The target is an endonuclease VII domain-containing protein from Burkholderiales, and the sequence used may be just one domain of it.

Target: MKTCTACQQEKPLTGFSRDKRRGHAARCKDCRKAEVTAWRTKNRESYNASERQRYAESPAKWERHLRSKYGISLAEYAERLAAQGGCCAICRASGDALRETLAVDHDHATGAVRGLLCAKCNRMLGCAVDRPEVLRAGAEYLINAEAARVWIEAVMEAA

Starting 64-residue minibinder: MPSRREQFQHLLQSLADILEALAEAEASGADPAVIEELEAAYDEIIDAIAKAMQRNRNDDDDDR

Predicted complex (target, then binder):
Amino acid sequence: MKTCTACQQEKPLTGFSRDKRRGHAARCKDCRKAEVTAWRTKNRESYNASERQRYAESPAKWERHLRSKYGISLAEYAERLAAQGGCCAICRASGDALRETLAVDHDHATGAVRGLLCAKCNRMLGCAVDRPEVLRAGAEYLINAEAARVWIEAVMEAA
Amino acid sequence: MPSRREQFQHLLQSLADILEALAEAEASGADPAVIEELEAAYDEIIDAIAKAMQRNRNDDDDDR
Repeated sequence: MKTCTACQQEKPLTGFSRDKRRGHAARCKDCRKAEVTAWRTKNRESYNASERQRYAESPAKWERHLRSKYGISLAEYAERLAAQGGCCAICRASGDALRETLAVDHDHATGAVRGLLCAKCNRMLGCAVDRPEVLRAGAEYLINAEAARVWIEAVMEAA
Repeated sequence: MPSRREQFQHLLQSLADILEALAEAEASGADPAVIEELEAAYDEIIDAIAKAMQRNRNDDDDDR
């Protein structure tokens, strides 16, 4: 028997969820259900999508991959992804985490995570050897080429 | 009916909301039971996000 800290009712241990730190949670399942229900009502569409996944794929394999390859947890990855709106930090609209796993980009000197990038943007930085001046020169090259095209079309039309 | 992308964005927003609620609860010294429930919800939403990113497979993948 254990007393719930929220409703103060004494309940059998089966009325409490397991907690890795304490063996069983401090609040009973009924109080936890009320909080989860309020959260689910607020987030109904997201919650319903999660429940409709009948194939319970374990995220444990995913977390082992992230920890092995990038040294971050699934939670850290998800938090960064949320901060980026679910998209590549550079190209935004084209780097969709639903269609591809975004790579974890690191500063090679410090080991610090810079952000989550799609494969194309990650390769772009690699090709530029992480040099901002190369990326700026590439952008200027494209801008100048477009300006030249517009000018040529305008001259040809005046003729 | 929300698209898969809209549903995924709601999951990400839910994570952001839970993180904010946890920060507020910890800063205000909220009941540990409330914090524990928010932590449980956090774990559920992390799992849901991971599953959403992985479900792009239409069938059993033999060699993806």

The site was mostly helical. The binder's two helices lay against target W62 and the L74 to A82 stretch, with further contacts to loop residues G85 and D96 to L98. Every structure below, and every gain, loss or lack of change, is a computational estimate rather than a measurement. Mutations refer to the binder and were made on the parent, the best design up to that point.

## Design 1: D47R and Q54I

Binder D47 only grazed target P59, while Q54 lay against target W62. Replacing both was predicted to be neutral, so the parent stayed. In a shifted pose, R47 packed on target P59 and I54 on target Y55 and W62, but the added contact brought no net gain.

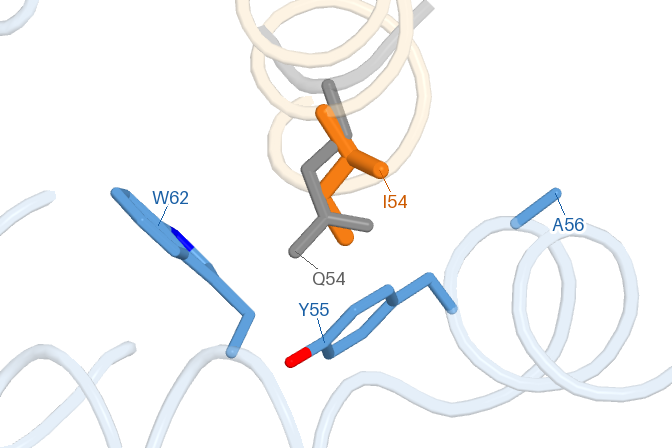
Q54I beside target Y55, A56 and W62, with the old side chain gray, the new one orange and target residues blue. Here and below, any dashes link polar atoms that lie close in one sampled model; the text goes by what most predictions agree on, which may be fewer bonds.

## Design 2: L11A and I18F

Neither L11 nor I18 made steady contact with the target. The pair was predicted to destabilize the complex and was dropped. No reliable pose emerged, so contacts cannot explain the loss. Shrinking one hydrophobic residue and enlarging another may have disturbed the binder's own packing.

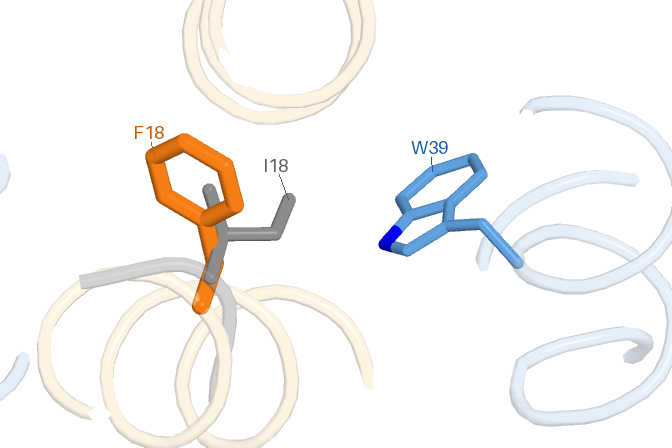
I18F laid onto the parent's pose, near target W39.

## Design 3: E37A

E37, on the second helix, had no consistent target partner. Predicted affinity held level with alanine, and the parent was kept. The pose moved, but A37 found no partner either, suggesting that this charge mattered little.

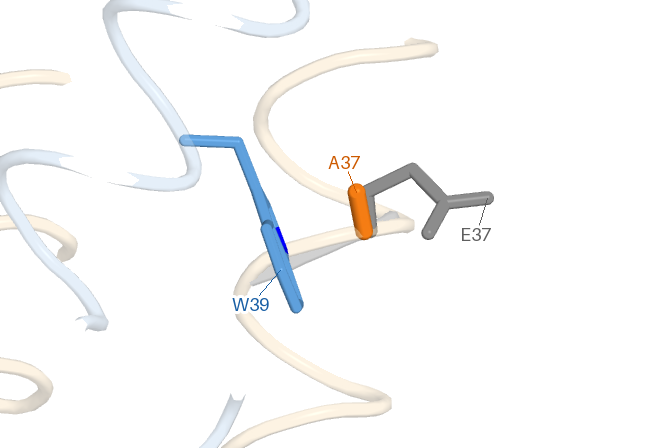
E37A with target W39.

## Design 4: A16R

A16, on the first helix, had no stable contact with the target. Arginine was predicted to stabilize the complex, and this design became the parent. The pose shifted, and R16 packed on target A82 and hydrogen-bonded to its backbone. Carbonyls near a helix's C-terminal end often lack partners, which probably suited a long hydrogen-bond donor.

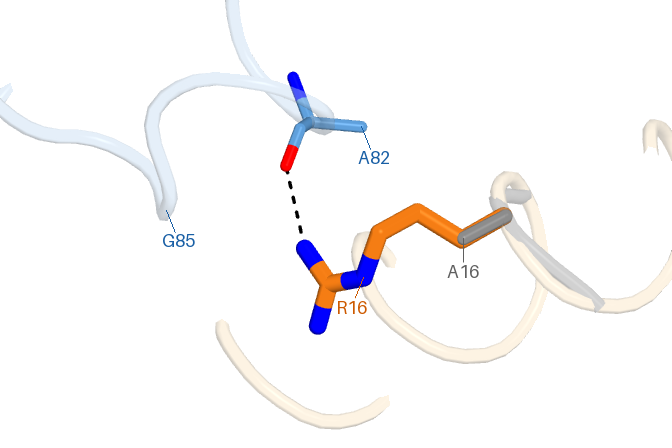
A16R with target A82 and G85.

## Design 5: F8M

F8 sat against target L81, A97 and L98. Predicted affinity decreased with methionine, so F8 stayed. M8 touched only target D96 in an altered pose, and binder R5 lost its salt bridge to that residue. The broad, rigid ring likely held this hydrophobic patch better than a flexible chain could.

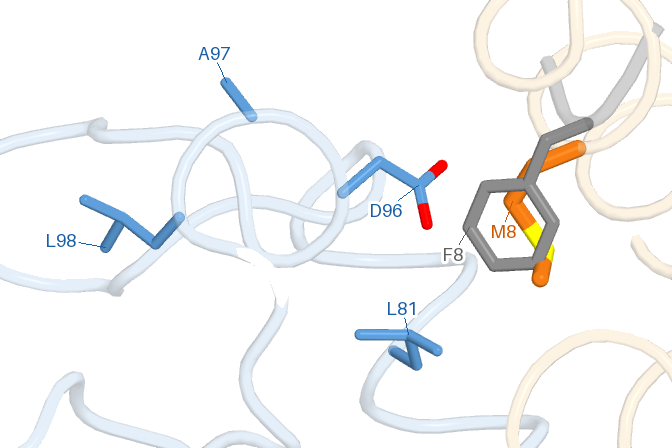
F8M among target L81, D96, A97 and L98.

## Design 6: A50F and N56A

In the parent, A50 touched target W62 and L74, while N56 packed on target L98 and hydrogen-bonded to its backbone. Together the mutations were predicted to be beneficial, and both were carried forward.

F50 reached target W62, L66, L74, Y77 and A78, while binder A56 kept the packing without the hydrogen bond. As the pose adjusted, binder I46 gained target A78, and binder F8, L15 and M53 lost target L81, E79 and Y77, respectively. Filling a hydrophobic pocket with a ring is a plausible explanation, though neither mutation was tested alone.

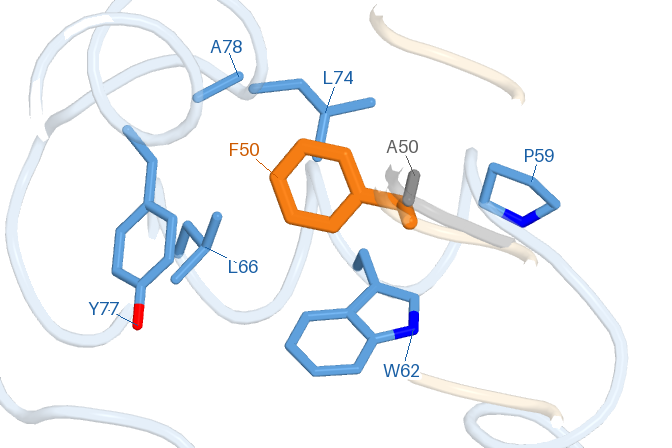
A50F among target P59, W62, L66, L74, Y77 and A78.

## Design 7: Q54I

Q54 now packed on target Y55 and hydrogen-bonded to target W62. Isoleucine was expected neither to help nor to hurt, and was not adopted. It rested on target A56, S58 and W62, while binder F50 picked up target P59. The packing may have roughly repaid the lost hydrogen bond.

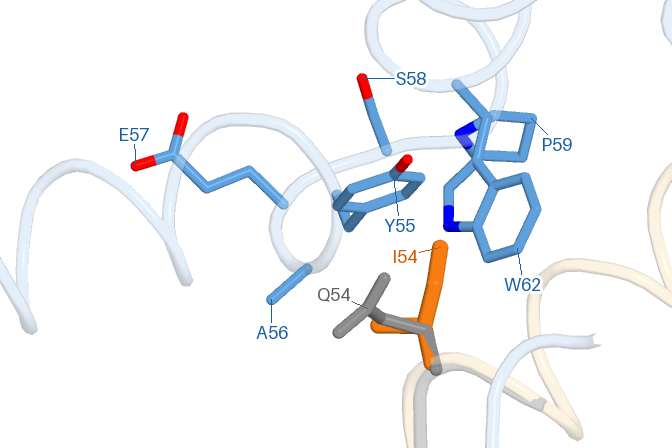
Q54I with target Y55 to P59 and W62.

## Design 8: I46L and D60E

I46 covered target L74, A75 and A78, whereas D60, in the binder's tail, had no steady contact. This combination was predicted to be deleterious and was discarded. L46 retained only target A75, and E60 just brushed target R99. Binder L12, Y42 and F50 also lost packing on target L81, E79 and L66, respectively. Leucine's different branching may have fitted poorly, although D60E cannot be excluded.

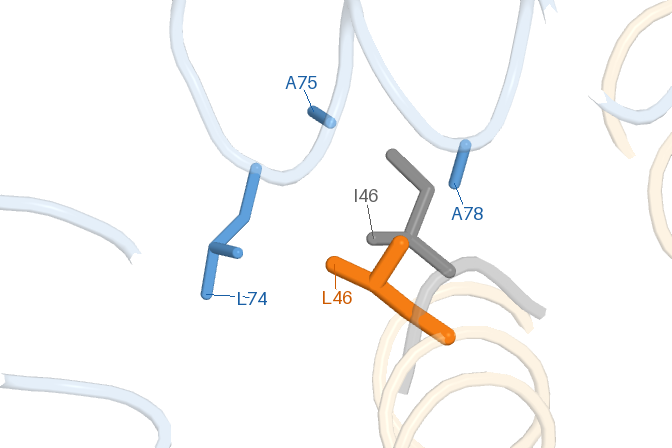
I46L against target L74, A75 and A78.

## Design 9: F8I and M53Y

F8 rested on target A97 and L98, and M53 on target W62 and L81. Predicted affinity decreased sharply, and the parent stood. The variant could not be placed with confidence. Losing the F8 ring may have cost something, as in design 5, and tyrosine may have crowded position 53, but the effects cannot be separated.

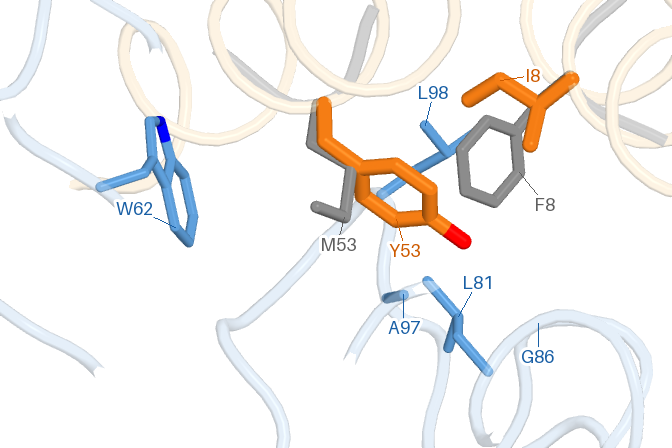
F8I and M53Y laid onto the parent's pose, with target W62, L81, G86, A97 and L98.

## Design 10: K51M

K51 touched target P59. With methionine, predicted affinity increased, making this the new parent. M51 packed on target Y47, R52, Y55 and P59 in a shifted pose. Binder E44 also gained packing and a salt bridge with target R40, and binder D47 met target P59. An uncharged chain probably settled between the tyrosines more readily than lysine, especially beside the positive target R52.

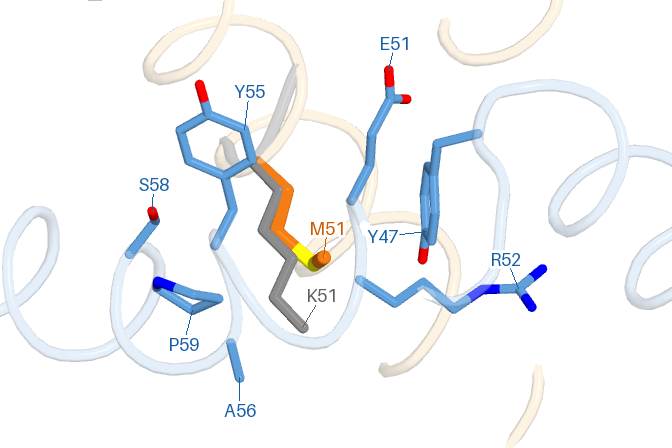
K51M with target Y47, E51, R52, Y55, A56, S58 and P59.

## Design 11: D62F

D62, in the binder's acidic tail, had no lasting target contact. Phenylalanine was predicted to be neutral and was not kept. It did reach target L98, but ordering a flexible tail may cost as much as such a contact returns.

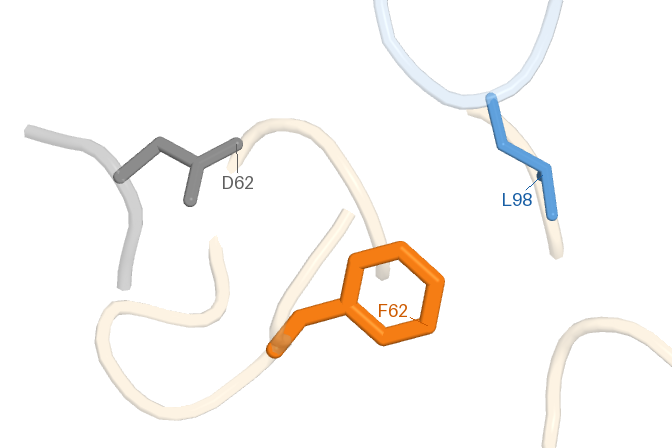
D62F next to target L98.

## Design 12: V34E and Q54I

V34 skimmed target R32, while Q54 packed on target Y55 and S58 and hydrogen-bonded to target W62. Predicted affinity was essentially unchanged, as was the parent. E34 formed a salt bridge with target K33, and I54 touched target Y55, E57, S58 and W62. Elsewhere, binder D47 traded target P59 for a salt bridge with target R52, and binder M51 lost target Y47. These and other exchanges apparently cancelled out.

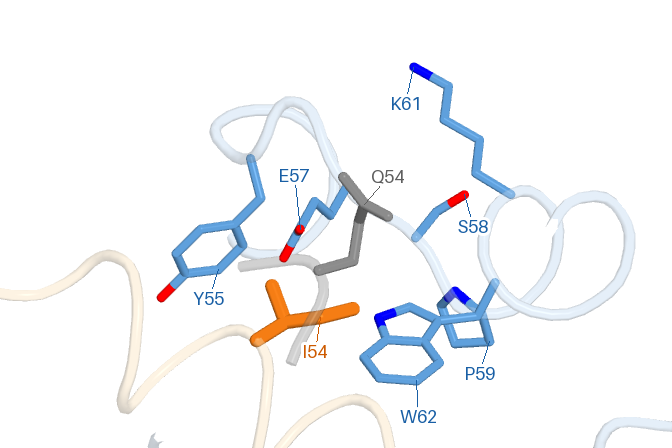
Q54I with target Y55, E57, S58, P59, K61 and W62.

## Design 13: L19V and D62F

L19 leaned on target E79, and D62 had no regular partner. The pair had no clear effect on predicted stability and was set aside. V19 still reached target E79, suggesting that a shorter chain sufficed, while F62 lay on target L98 and R99.

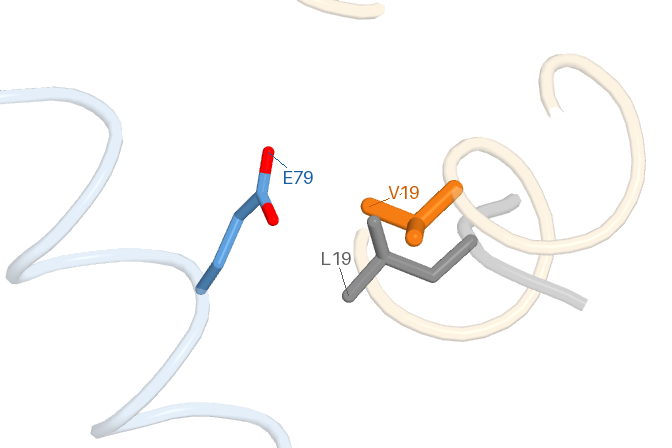
L19V beside target E79.

## Design 14: D61N and D62F

Neither tail aspartate engaged the target steadily. Replacing both was predicted to be neutral, leaving the parent in place. N61 stayed free and F62 again found target L98, so the charge at these positions seemed unimportant.

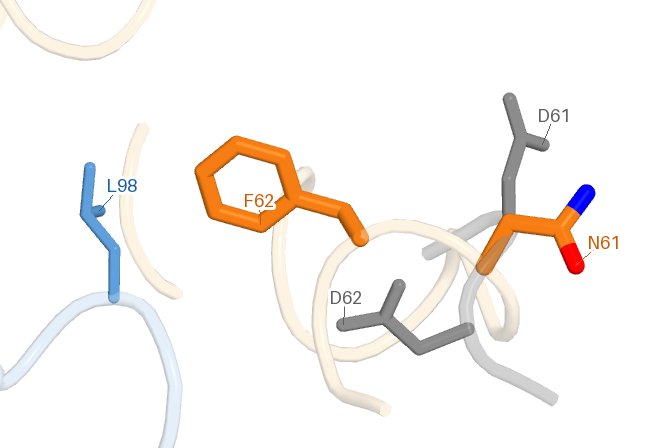
D61N and D62F with target L98.

## Design 15: L19V and I46V

L19 contacted target E79, and I46 spanned target L74, A75 and A78. Trimming both left predicted affinity about the same, and neither was retained. V19 kept its contact, V46 lost only target A75, and binder A52 and R55 gained contacts with target Y47. Valine shares isoleucine's beta branch, which may explain its tolerance at position 46.

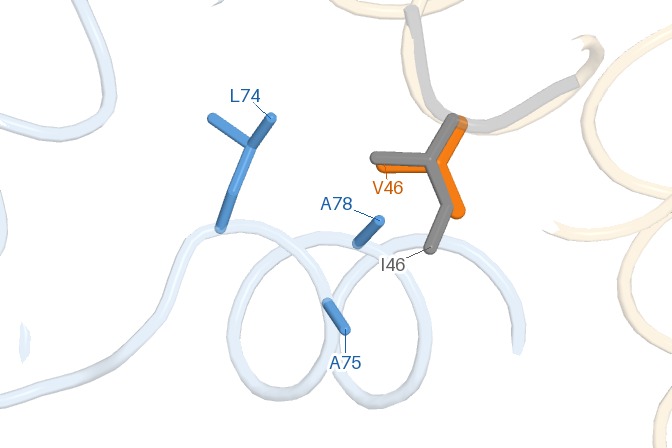
I46V against target L74, A75 and A78.

## Design 16: A27G

A27, near the end of the first helix, had no steady partner. Glycine was expected to make little difference, and the parent remained. G27 grazed target D19 and K20, and binder S28 hydrogen-bonded to the backbone of target R18. These peripheral contacts were probably too marginal to matter.

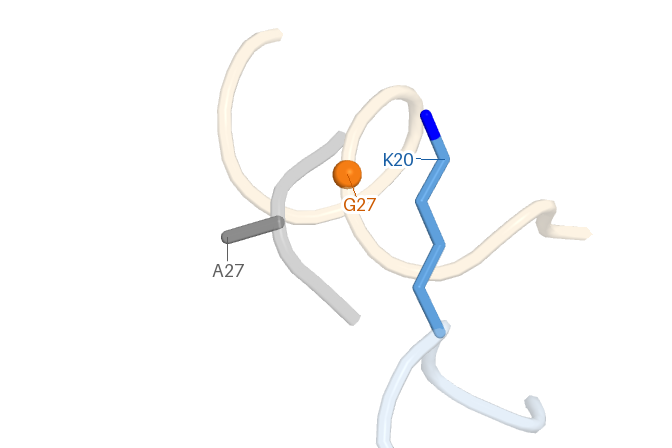
A27G near target K20.

## Design 17: I46V

I46 lay across target L74, A75 and A78. On its own, valine was predicted to be neutral, so isoleucine stayed. V46 held target L74 and A78, implying that the extra carbon and the contact with target A75 were dispensable.

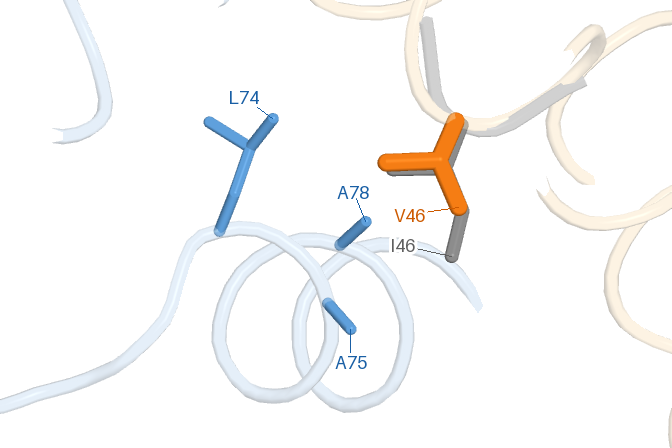
I46V with target L74, A75 and A78.

## Design 18: Y42H and I46V

Y42 packed on target A75 and E79 and hydrogen-bonded to the latter, while I46 touched target L74, A75 and A78. Predicted affinity neither increased nor decreased appreciably, and the parent was retained. H42 preserved the hydrogen bond without the packing, V46 kept all its partners, and binder M53 lost target L81. Donating a hydrogen bond may be enough at position 42.

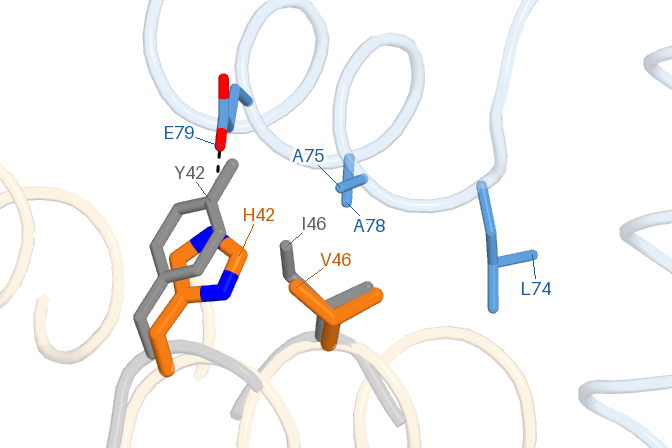
Y42H and I46V with target L74, A75, A78 and E79.

## Design 19: D17L

D17 rested against target W39. Leucine was predicted to be neutral and was not taken up. It made no steady contact, and binder E44 lost its packing on target R40. A nearby tryptophan was apparently not enough to reward a hydrophobic side chain here.

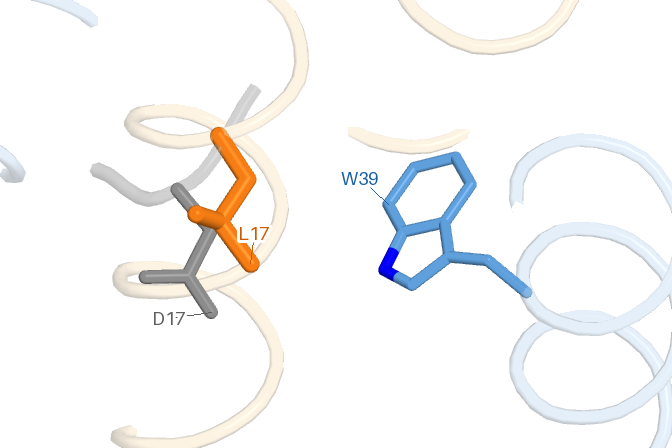
D17L near target W39.

## What the predictions favor

Design 10 was the best overall, carrying A16R, A50F, K51M and N56A. Its modelled interface was confident, and its predicted affinity was far above that of the start.

Final binder: MPSRREQFQHLLQSLRDILEALAEAEASGADPAVIEELEAAYDEIIDAIFMAMQRARNDDDDDR

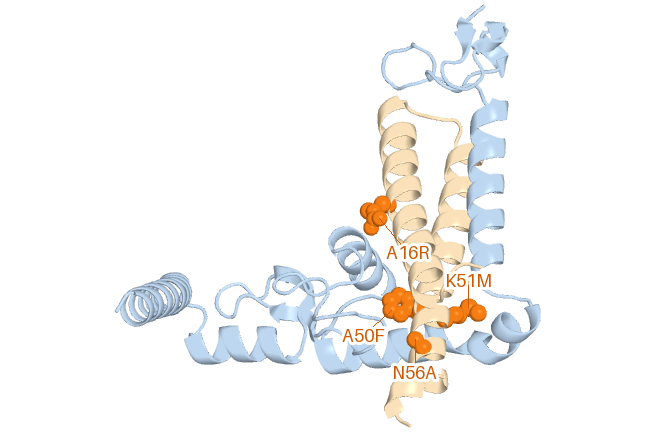
The final complex, with the target pale blue, the binder pale orange and the mutated side chains as orange spheres.

The predictions favor a hydrophobic center. That means phenylalanine at binder position 8 against target A97 and L98, and beta-branched isoleucine or valine at 46 over target L74 and A78. Methionine suited 51, beside target Y47 and Y55. Phenylalanine at 50 filled the pocket between target W62 and Y77, though its gain came jointly with N56A.

Around that center, they favor arginine at binder position 16 for the backbone of target A82. Tyrosine and histidine at 42 both supplied a hydrogen bond to target E79, and position 54 accepted glutamine or isoleucine.

They argue against replacing F8, and against the pairs L11A with I18F, I46L with D60E, and F8I with M53Y, where individual blame is unresolved. Extra contacts from the tail or the rim generally brought no predicted gain.